The target was a helix-turn-helix domain-containing protein from Neobacillus.

Target sequence: MYYGKYKMGEVIRRLRIEKQLTIEQVAEHCGVKNKYIIQLEEDLHSDIEFTLLWYIASIFDMKPHELFKEIDKGNEDFYRRMREERKKHLFTITEQRRRRKKLDLQKKITHNFKNKHNTHQLKIKNHF

Starting minibinder sequence: MESERLRRRLNFIAFILAFLLYFFSGEKNPQAIAREPYREAEKGESGLRRVIERAERAVKRSPKGREDALGILDYARELLDR

Here is the predicted structure of the unmutated complex.
């Protein structure tokens, strides 16, 4: 059972550019069409990245474990960024709810002031 | 949190070991190959150490890619030791 996808496209694109390789050169080395390398770099692949990763490490002049180290680092950075963005989003929603509740309370206070004023006028009439 | 980070680490190690087993086992289906490492990862570090031992025996039977495969296994051990 396969648990989750690993975000590797940014890392592979960065390393390819650093190694001054074109998509065409990587695709030729791997024995695939250019579109498969494009899909990998966009994280649009579905299944069979294992064989490609072996050949990609080869053309990058890297040991496979070195490529995995870079992928691991990229995934940790990705999940850290996603967690930070979720915290910011939750904070924004919470502040919007607090602002709405504050406005609703102010409306309630204003309404009670009007009712208090009207009740005061009625009292005056009833005494006389 | 801490347990989510641990789970991701163990699953990444399982991914690395599945990559290795796929290359040396002849299996074409990544999900079938990944079954053992991910199943053992649910048992924690000790499960993955057992997978590493079995993978090492399989790698020693194959002359092609042996050095690179042993490097992957050393990296998996390094990750477990963190």
């Amino acid at each position: 059972m396969y648990y989750g996808k690993y975000k590797m496209g940014e890392v592979i694109r960065r390393l390819r550019i650093e190694k001054q390789l074109t998509i065409e050169q990587v695709a030729e080395h791997c024995g695939v069409k250019n579109k498969y390398i494009i899909q990998l770099e966009e994280d649009l692949h579905s299944d069979i990245e294992f064989t490609l990763l072996w050949y990609i490490a080869s053309i990058f002049d890297m040991k496979p474990h070195e490529l995995f180290k870079e992928i691991d680092k990229g995934n940790e950075d990705f999940y850290r960024r996603m967690r930070e963005e979720r915290k910011k989003h939750l904070f924004t929603i919470t502040e919007q709810r607090r602002r709405r509740k504050k406005l609703d309370l102010q409306k309630k206070i204003t309404h009670n002031f009007k009712n208090k004023h009207n009740t005061h006028q009625l009292k005056i009439k009833n005494h006389f | 949190m801490e347990s989510e980070r641990l789970r991701r680490r163990l699953n990444f190690i399982a991914f690395i070991l599945a990559f290795l087993l796929y290359f040396f086992s002849g299996e074409k289906n990544p999900q079938a190959i990944a079954r053992e490492p991910y199943r053992e990862a649910e048992k924690g570090e000790s499960g993955l150490r057992r997978v590493i031992e079995r993978a090492e025996r399989a790698v020693k039977r194959s002359p092609k890619g042996r050095e690179d495969a042993l490097g992957i296994l050393d990296y998996a051990r390094e990750l477990l030791d963190r």

All complexes described here were modeled, and every binding outcome is a prediction drawn from them rather than a measurement.

## Mutant 1: Asn11Met and Tyr38Arg

Together, Asn11Met in binder helix 1 and Tyr38Arg in helix 2 were predicted to improve binding over the starting design. Both weakened contacts near the target's N-terminus: Met11 gave up a backbone hydrogen bond to target Tyr6 and only grazed Tyr3, while Arg38 brushed Tyr2 and Tyr3, where the tyrosine had packed. The benefit may have arisen elsewhere, since binder Arg5 gained a salt bridge with target Glu76 and binder Phe15 took over target Leu53 from Phe19. This mutant became the reference, the design to beat.

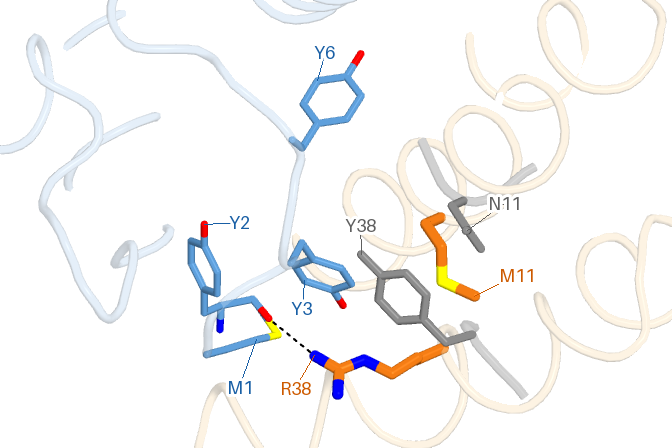
Asn11Met and Tyr38Arg near target Met1, Tyr2, Tyr3 and Tyr6, with old side chains in gray, new ones in orange and target residues in blue. Each close-up shows one of several predicted models, with close polar atoms joined by dashes; the discussion ignores those that don't recur across predictions.

## Mutant 2: Tyr75Phe

Predicted binding was stronger with Tyr75Phe, in helix 4. Both rings lay against target Phe68 and Lys69, so the contacts did not explain the gain. Phenylalanine may have kept the packing while avoiding the cost of partly burying a hydroxyl group. The substitution was carried forward into the reference.

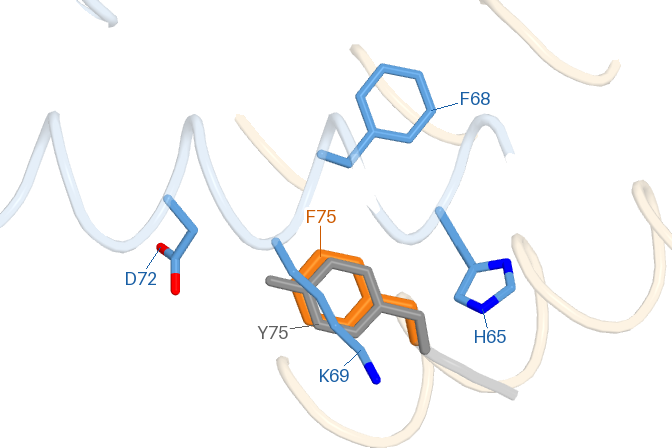
Tyr75Phe beside target His65, Phe68, Lys69 and Asp72.

## Mutant 3: Phe12Met, Phe15Tyr and Gln31Glu

Combining Phe12Met and Phe15Tyr in helix 1 with Gln31Glu in helix 2 was predicted to impair binding severely, and the binder could not be placed reliably. In the reference, Phe12 had nestled among target Tyr6, Phe68, Ile71 and Asp72, and Phe15 among Tyr3, Met8, Phe50 and Leu53. Losing one ring and making the other more polar could have disrupted this largely hydrophobic surface. Glu31 may also have been repelled by target Asp47, which the glutamine had skimmed; the effects could not be separated.

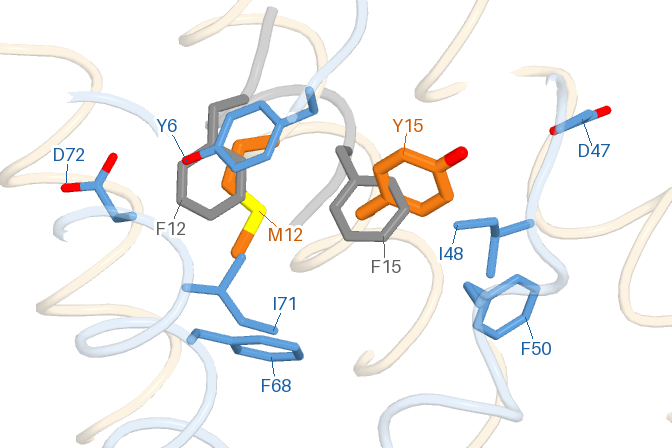
Phe12Met and Phe15Tyr with target Tyr6, Phe50, Phe68 and Ile71.

## Mutant 4: Gly71Gln

Gly71Gln, in helix 4, left predicted binding essentially unchanged. Glutamine rested against target His65, which glycine had hardly reached, and binder Ile72 also met that histidine. There was apparently room for a long polar side chain but no net reward, and the reference kept its glycine.

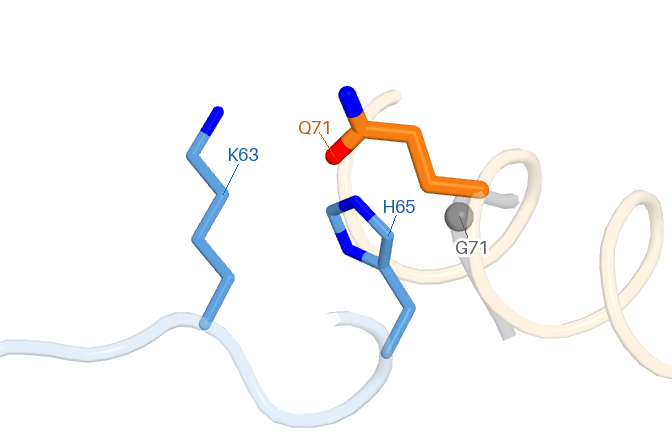
Gly71Gln next to target Lys63 and His65.

## Mutant 5: Arg82Ile

At the binder's C-terminus, Arg82Ile was predicted to destabilize the complex. Arginine had formed a salt bridge with target Asp72, whereas isoleucine found no lasting partner. Binder Arg9 paired with target Asp72 and Glu76 instead, but the bridge from binder Asp68 to target Lys63 disappeared. The new charge pairs apparently did not make up for those lost.

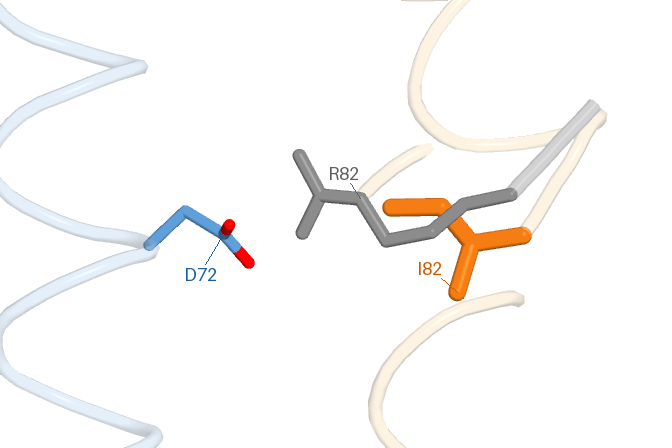
Arg82Ile and target Asp72.

## Mutant 6: Arg5Glu

The charge reversal Arg5Glu, in helix 1, made no appreciable difference to predicted binding and was not kept. The salt bridge with target Glu76 vanished and nothing replaced it. That bridge therefore seemed to contribute little, as is common for charge pairs exposed to water, making it a doubtful explanation for the gain in mutant 1.

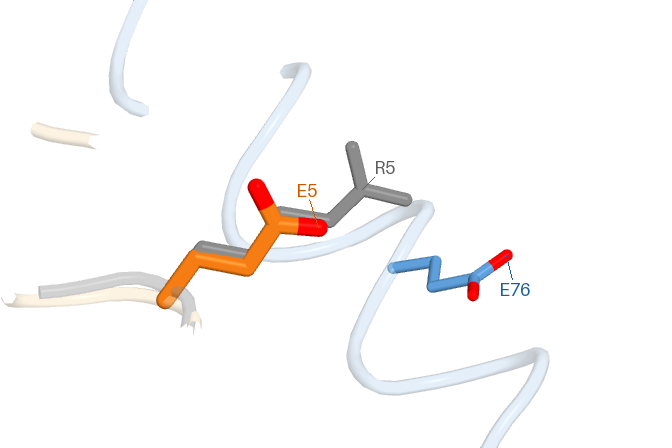
Arg5Glu and target Glu76.

## Mutant 7: Leu79Asn

Predicted binding was much weaker with Leu79Asn, in helix 4. Leucine had only grazed target Asp72, and asparagine hydrogen-bonded to it, but binder Phe12 lost contact with that aspartate and Phe15 with target Met8. Leu79 may have mattered mainly for holding helix 4 against helix 1, a job poorly suited to a small polar residue.

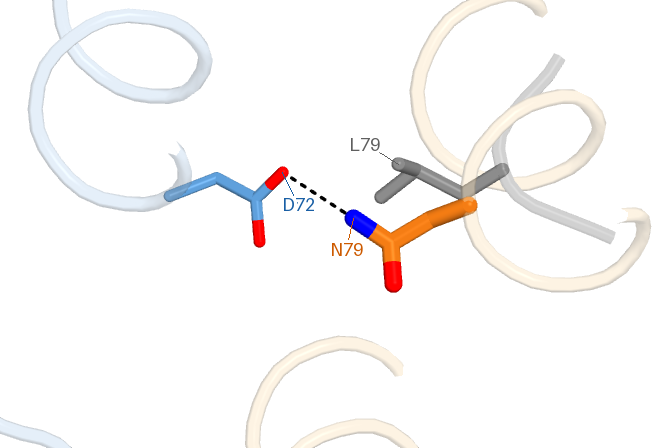
Leu79Asn near target Asp72.

## Mutant 8: Phe75Trp

Phe75Trp was predicted to destabilize the complex greatly. The larger ring retained target Phe68 and Lys69 and reached Asp72, but the binder shifted. Its Phe12, Phe15 and Phe23 lost contact with target Asp72, Met8 and Phe50, respectively, although binder Ile33 and Ile72 gained contacts. Tryptophan was probably too bulky to fit without unseating helix 1.

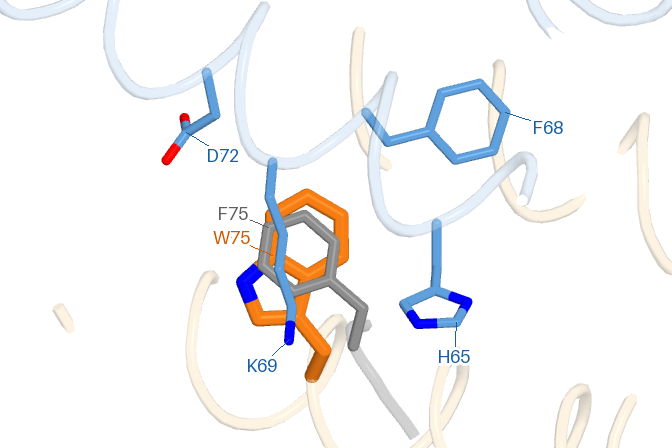
Phe75Trp beside target His65, Phe68, Lys69 and Asp72.

## Mutant 9: Arg8Leu, Met11Trp and Phe15His

With Arg8Leu, Met11Trp and Phe15His, all in helix 1, predicted binding was weaker. Leu8 traded target Tyr79 for Gly4 and Lys5. Trp11 spread over target Tyr6, Met8 and Ile48 and hydrogen-bonded to Asp47, while His15 kept Phe50 and bonded to the Ile48 backbone but lost Leu53. The binder moved, parting its Phe19 from target Phe68 and its Phe23 from target Phe50. The new hydrogen bonds may have been poor compensation for this aromatic packing, though no single substitution could be blamed.

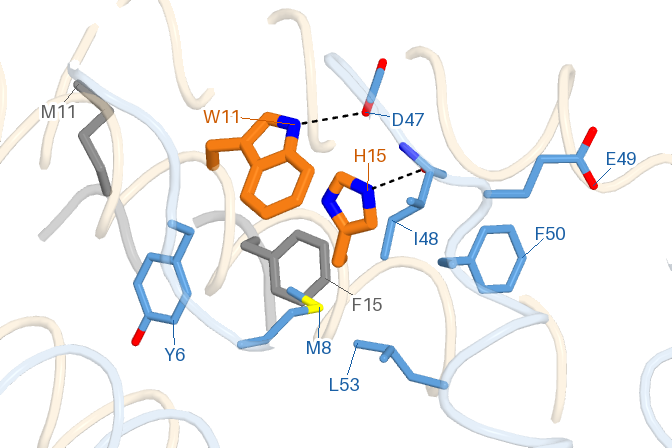
Met11Trp and Phe15His among target Tyr6, Met8, Asp47, Ile48, Phe50 and Leu53.

## Mutant 10: Arg8Phe

On its own, Arg8Phe was predicted to impair binding. Arginine had lain against target Tyr79, close to the like-charged Arg83. Phenylalanine removed that possible repulsion, kept Tyr79, and added target Lys5, Tyr6 and Asn75, including a backbone hydrogen bond to Tyr6. These richer contacts did not account for the decline.

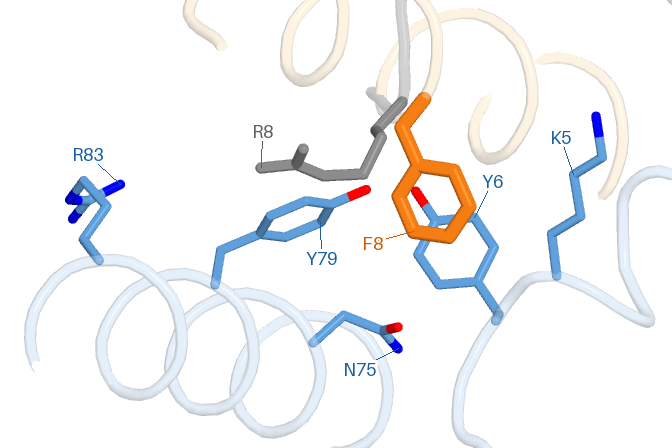
Arg8Phe with target Lys5, Tyr6, Asn75, Tyr79 and Arg83.

## Mutant 11: Leu79Val

Leu79Val was predicted to impair binding sharply. Valine lost the light contact with target Asp72, while binder Phe12 separated from target Ile71 and binder Phe23 from target Phe50. Hydrophobicity alone was thus insufficient at position 79. Valine, like asparagine, is smaller than leucine and less favorable in a helix, again suggesting a role in supporting the binder's own structure.

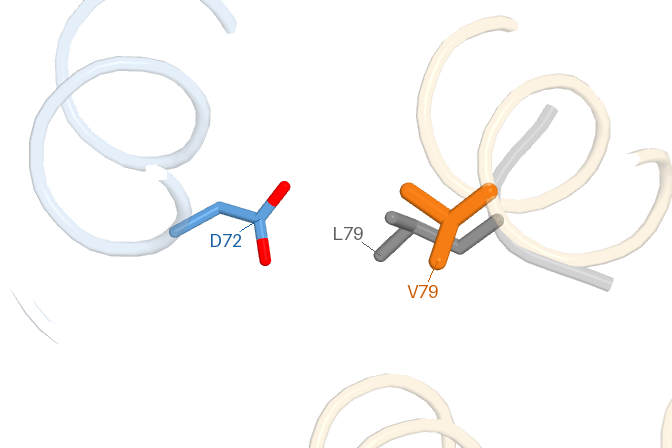
Leu79Val near target Asp72.

## Mutant 12: Ala34Tyr and Glu78Trp

Predicted binding became far weaker with Ala34Tyr in helix 2 and Glu78Trp in helix 4. Alanine had sat against target Tyr3 with a backbone hydrogen bond; tyrosine lost both interactions and leaned on Tyr2 instead. Trp78 made no consistent contact, whereas glutamate had brushed target Lys69. Crowding at position 34 or an exposed ring at 78 could each have contributed.

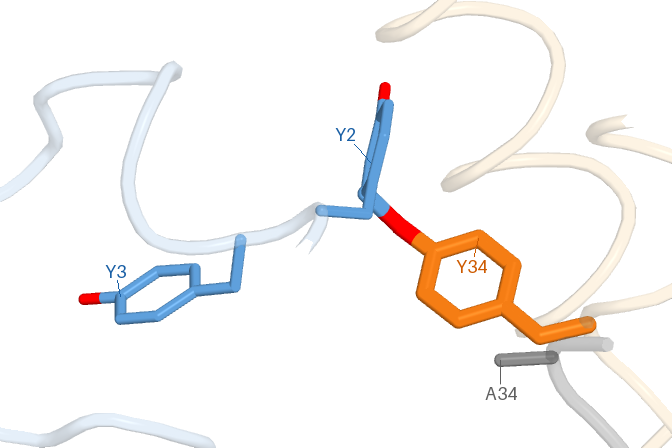
Ala34Tyr beside target Tyr2 and Tyr3.

## Mutant 13: Arg7Glu, Lys60Arg and Gly71Ala

Arg7Glu in helix 1, Lys60Arg in helix 3 and Gly71Ala in helix 4 were jointly predicted to stabilize the complex. Positions 7 and 60 did not engage the target before or after, while Ala71 settled against target His65. Binder Met1, Phe24 and Ile72 gained target Arg86, Trp54 and His65, respectively, as Phe15 lost target Met8 and Pro30 lost target Phe50. Alanine may have steadied its helix while adding a compact contact, but it was not tested alone. All three substitutions entered the new reference.

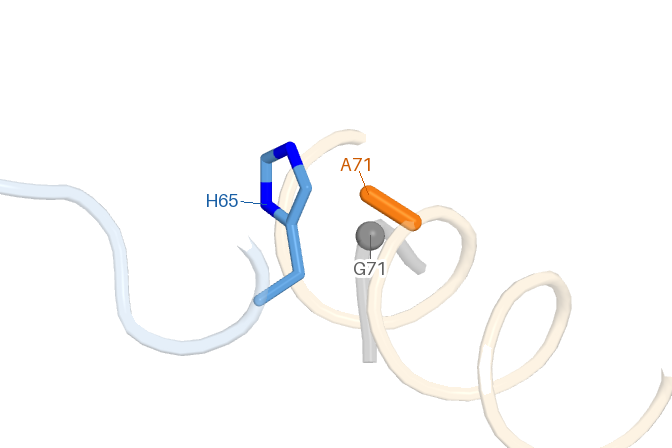
Gly71Ala and target His65.

## Mutant 14: Arg5Leu and Asp68Glu

Arg5Leu in helix 1 and Asp68Glu in helix 4 were together predicted to be about neutral. Leu5 gave up the bridge to target Glu76 and merely skimmed Tyr79 and Arg83. Glu68 exchanged the salt bridge with target Lys63 for packing against Pro64 and His65 and hydrogen bonds to that histidine, while binder Ile72 lost Pro64. Gains and losses may have canceled, and the reference was unchanged.

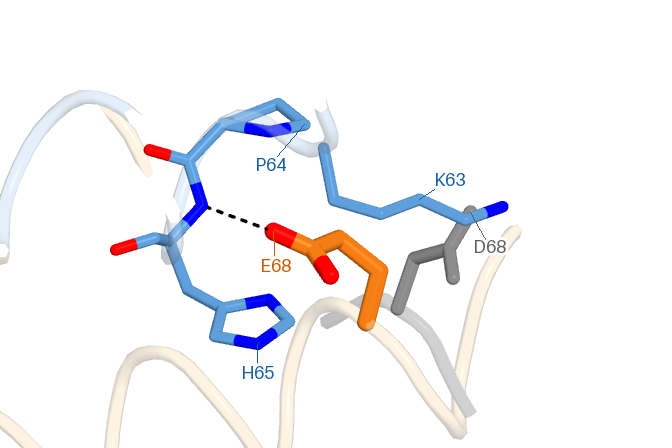
Asp68Glu with target Lys63, Pro64 and His65.

## Mutant 15: Ala14Phe and Phe75Tyr

Ala14Phe in helix 1, paired with the reversion Phe75Tyr, was predicted to destabilize the complex severely, and no dependable binding arrangement emerged. Ala14 had grazed target Met1, and Phe75 had lain against target Phe68, Lys69 and Asp72. Tyr75 was less favorable earlier but had still allowed a modeled interface, so added bulk at position 14 may have contributed.

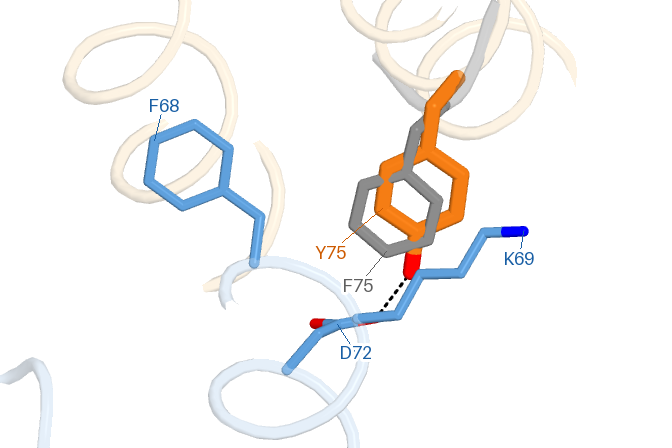
Phe75Tyr beside target Phe68, Lys69 and Asp72.

## Mutant 16: Phe75Glu

With Phe75Glu, predicted binding was far weaker. Glutamate still reached target Lys69 but lost Phe68 and brought a negative charge close to Asp72. Binder Phe12 also lost that aspartate. Missing aromatic packing and charge repulsion probably outweighed a new salt bridge between binder Arg82 and target Glu76.

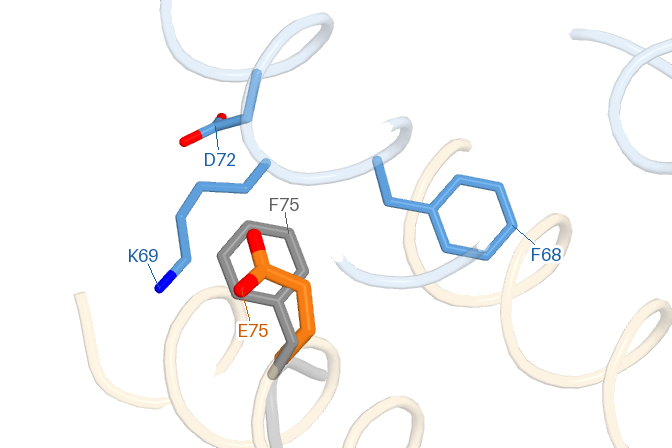
Phe75Glu beside target Phe68, Lys69 and Asp72.

## Mutant 17: Ala71Thr

Ala71Thr was predicted to impair binding. Both residues met target His65, but contacts changed elsewhere: binder Met1, Phe19 and Phe24 lost target Arg86, Leu53 and Trp54, while Phe15, Pro30 and Ile33 gained contacts with target Phe68 or Phe50. Since glutamine had been tolerated, size alone was an unlikely cause. Threonine's branching next to the backbone may have suited the helix poorly.

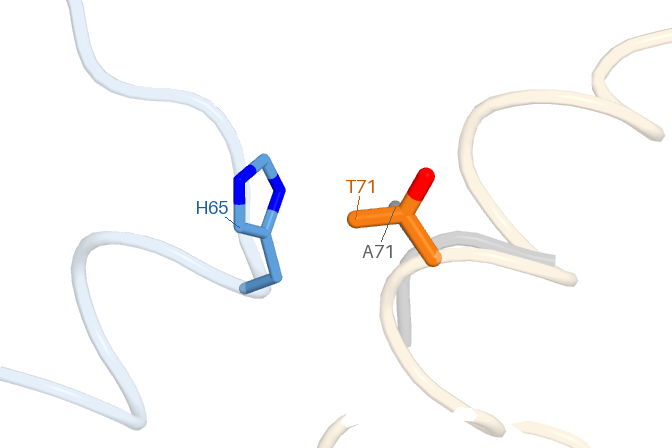
Ala71Thr and target His65.

## Mutant 18: Phe75Asp

The substitution Phe75Asp was predicted to impair binding drastically, leaving the binder's placement uncertain. Aspartate presumably could not cover target Phe68 and Lys69 as the ring had, and, like glutamate, it would have put a negative charge near target Asp72.

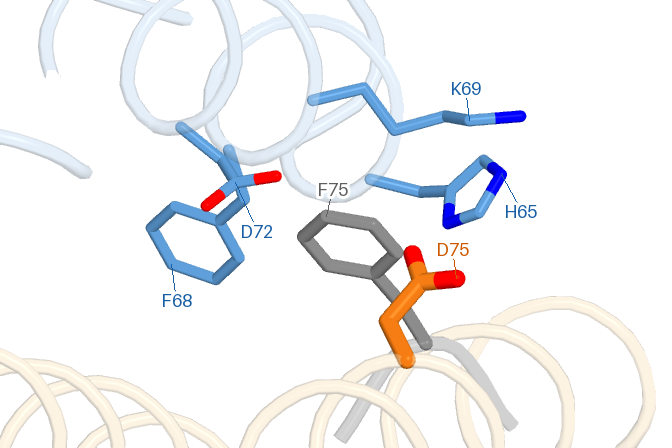
Phe75Asp with target His65, Phe68, Lys69 and Asp72.

## Mutant 19: Ile16Arg

Predicted binding fell steeply with Ile16Arg, in helix 1, and modeling yielded no trustworthy complex. Isoleucine had pressed against target Phe68, which binder Phe12, Ile72 and Phe75 also surrounded. A long, charged side chain was probably hard to bury in that hydrophobic cluster.

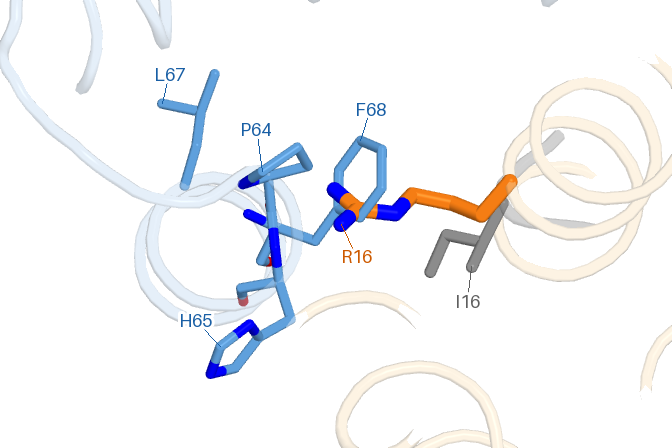
Ile16Arg overlaid on the reference's pose, near target Pro64, His65, Leu67 and Phe68.

## The final design and the target's preferences

The best design overall was mutant 13, carrying Arg7Glu, Asn11Met, Tyr38Arg, Lys60Arg, Gly71Ala and Tyr75Phe. Its interface was modeled with confidence, and its predicted binding was far stronger than that of the starting design.

Final sequence: MESERLERRLMFIAFILAFLLYFFSGEKNPQAIAREPRREAEKGESGLRRVIERAERAVRRSPKGREDALAILDFARELLDR

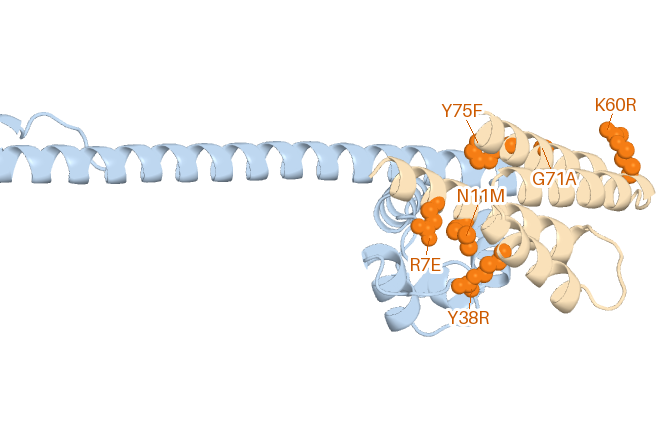
The whole final complex, with the target in pale blue, the binder in pale orange and side chains that differ from the start as orange spheres.

The predictions favored hydrophobic coverage of two adjoining patches on the target's helices. Target Phe68 was enclosed by binder Phe12, Ile16, Phe19, Ile72 and Phe75. Target Phe50, Leu53 and Trp54 were covered chiefly by binder Phe15, Phe19, Tyr22, Phe23 and Phe24. The clearest preference was for phenylalanine at binder position 75, over tyrosine, tryptophan and either acid. Position 16 favored isoleucine over arginine. Keeping phenylalanine at 12 and 15 also looked prudent, although these were changed only in combinations.

Around this core, the predictions favored leucine at binder position 79 despite its slight target contact, alanine over threonine at 71 beside target His65, arginine at 8 beside target Tyr79, and arginine at 82 opposite target Asp72. Position 5 tolerated varied chemistry, and 68 accepted glutamate in the one combination tested.

The changes to avoid, by these predictions, were charges near target Phe68, extra bulk at binder position 75, a smaller residue at 79 and, less certainly, large rings in place of the alanines at 14 and 34. New hydrogen bonds or extra contacts did not improve predicted binding when they came at the expense of the central aromatic packing.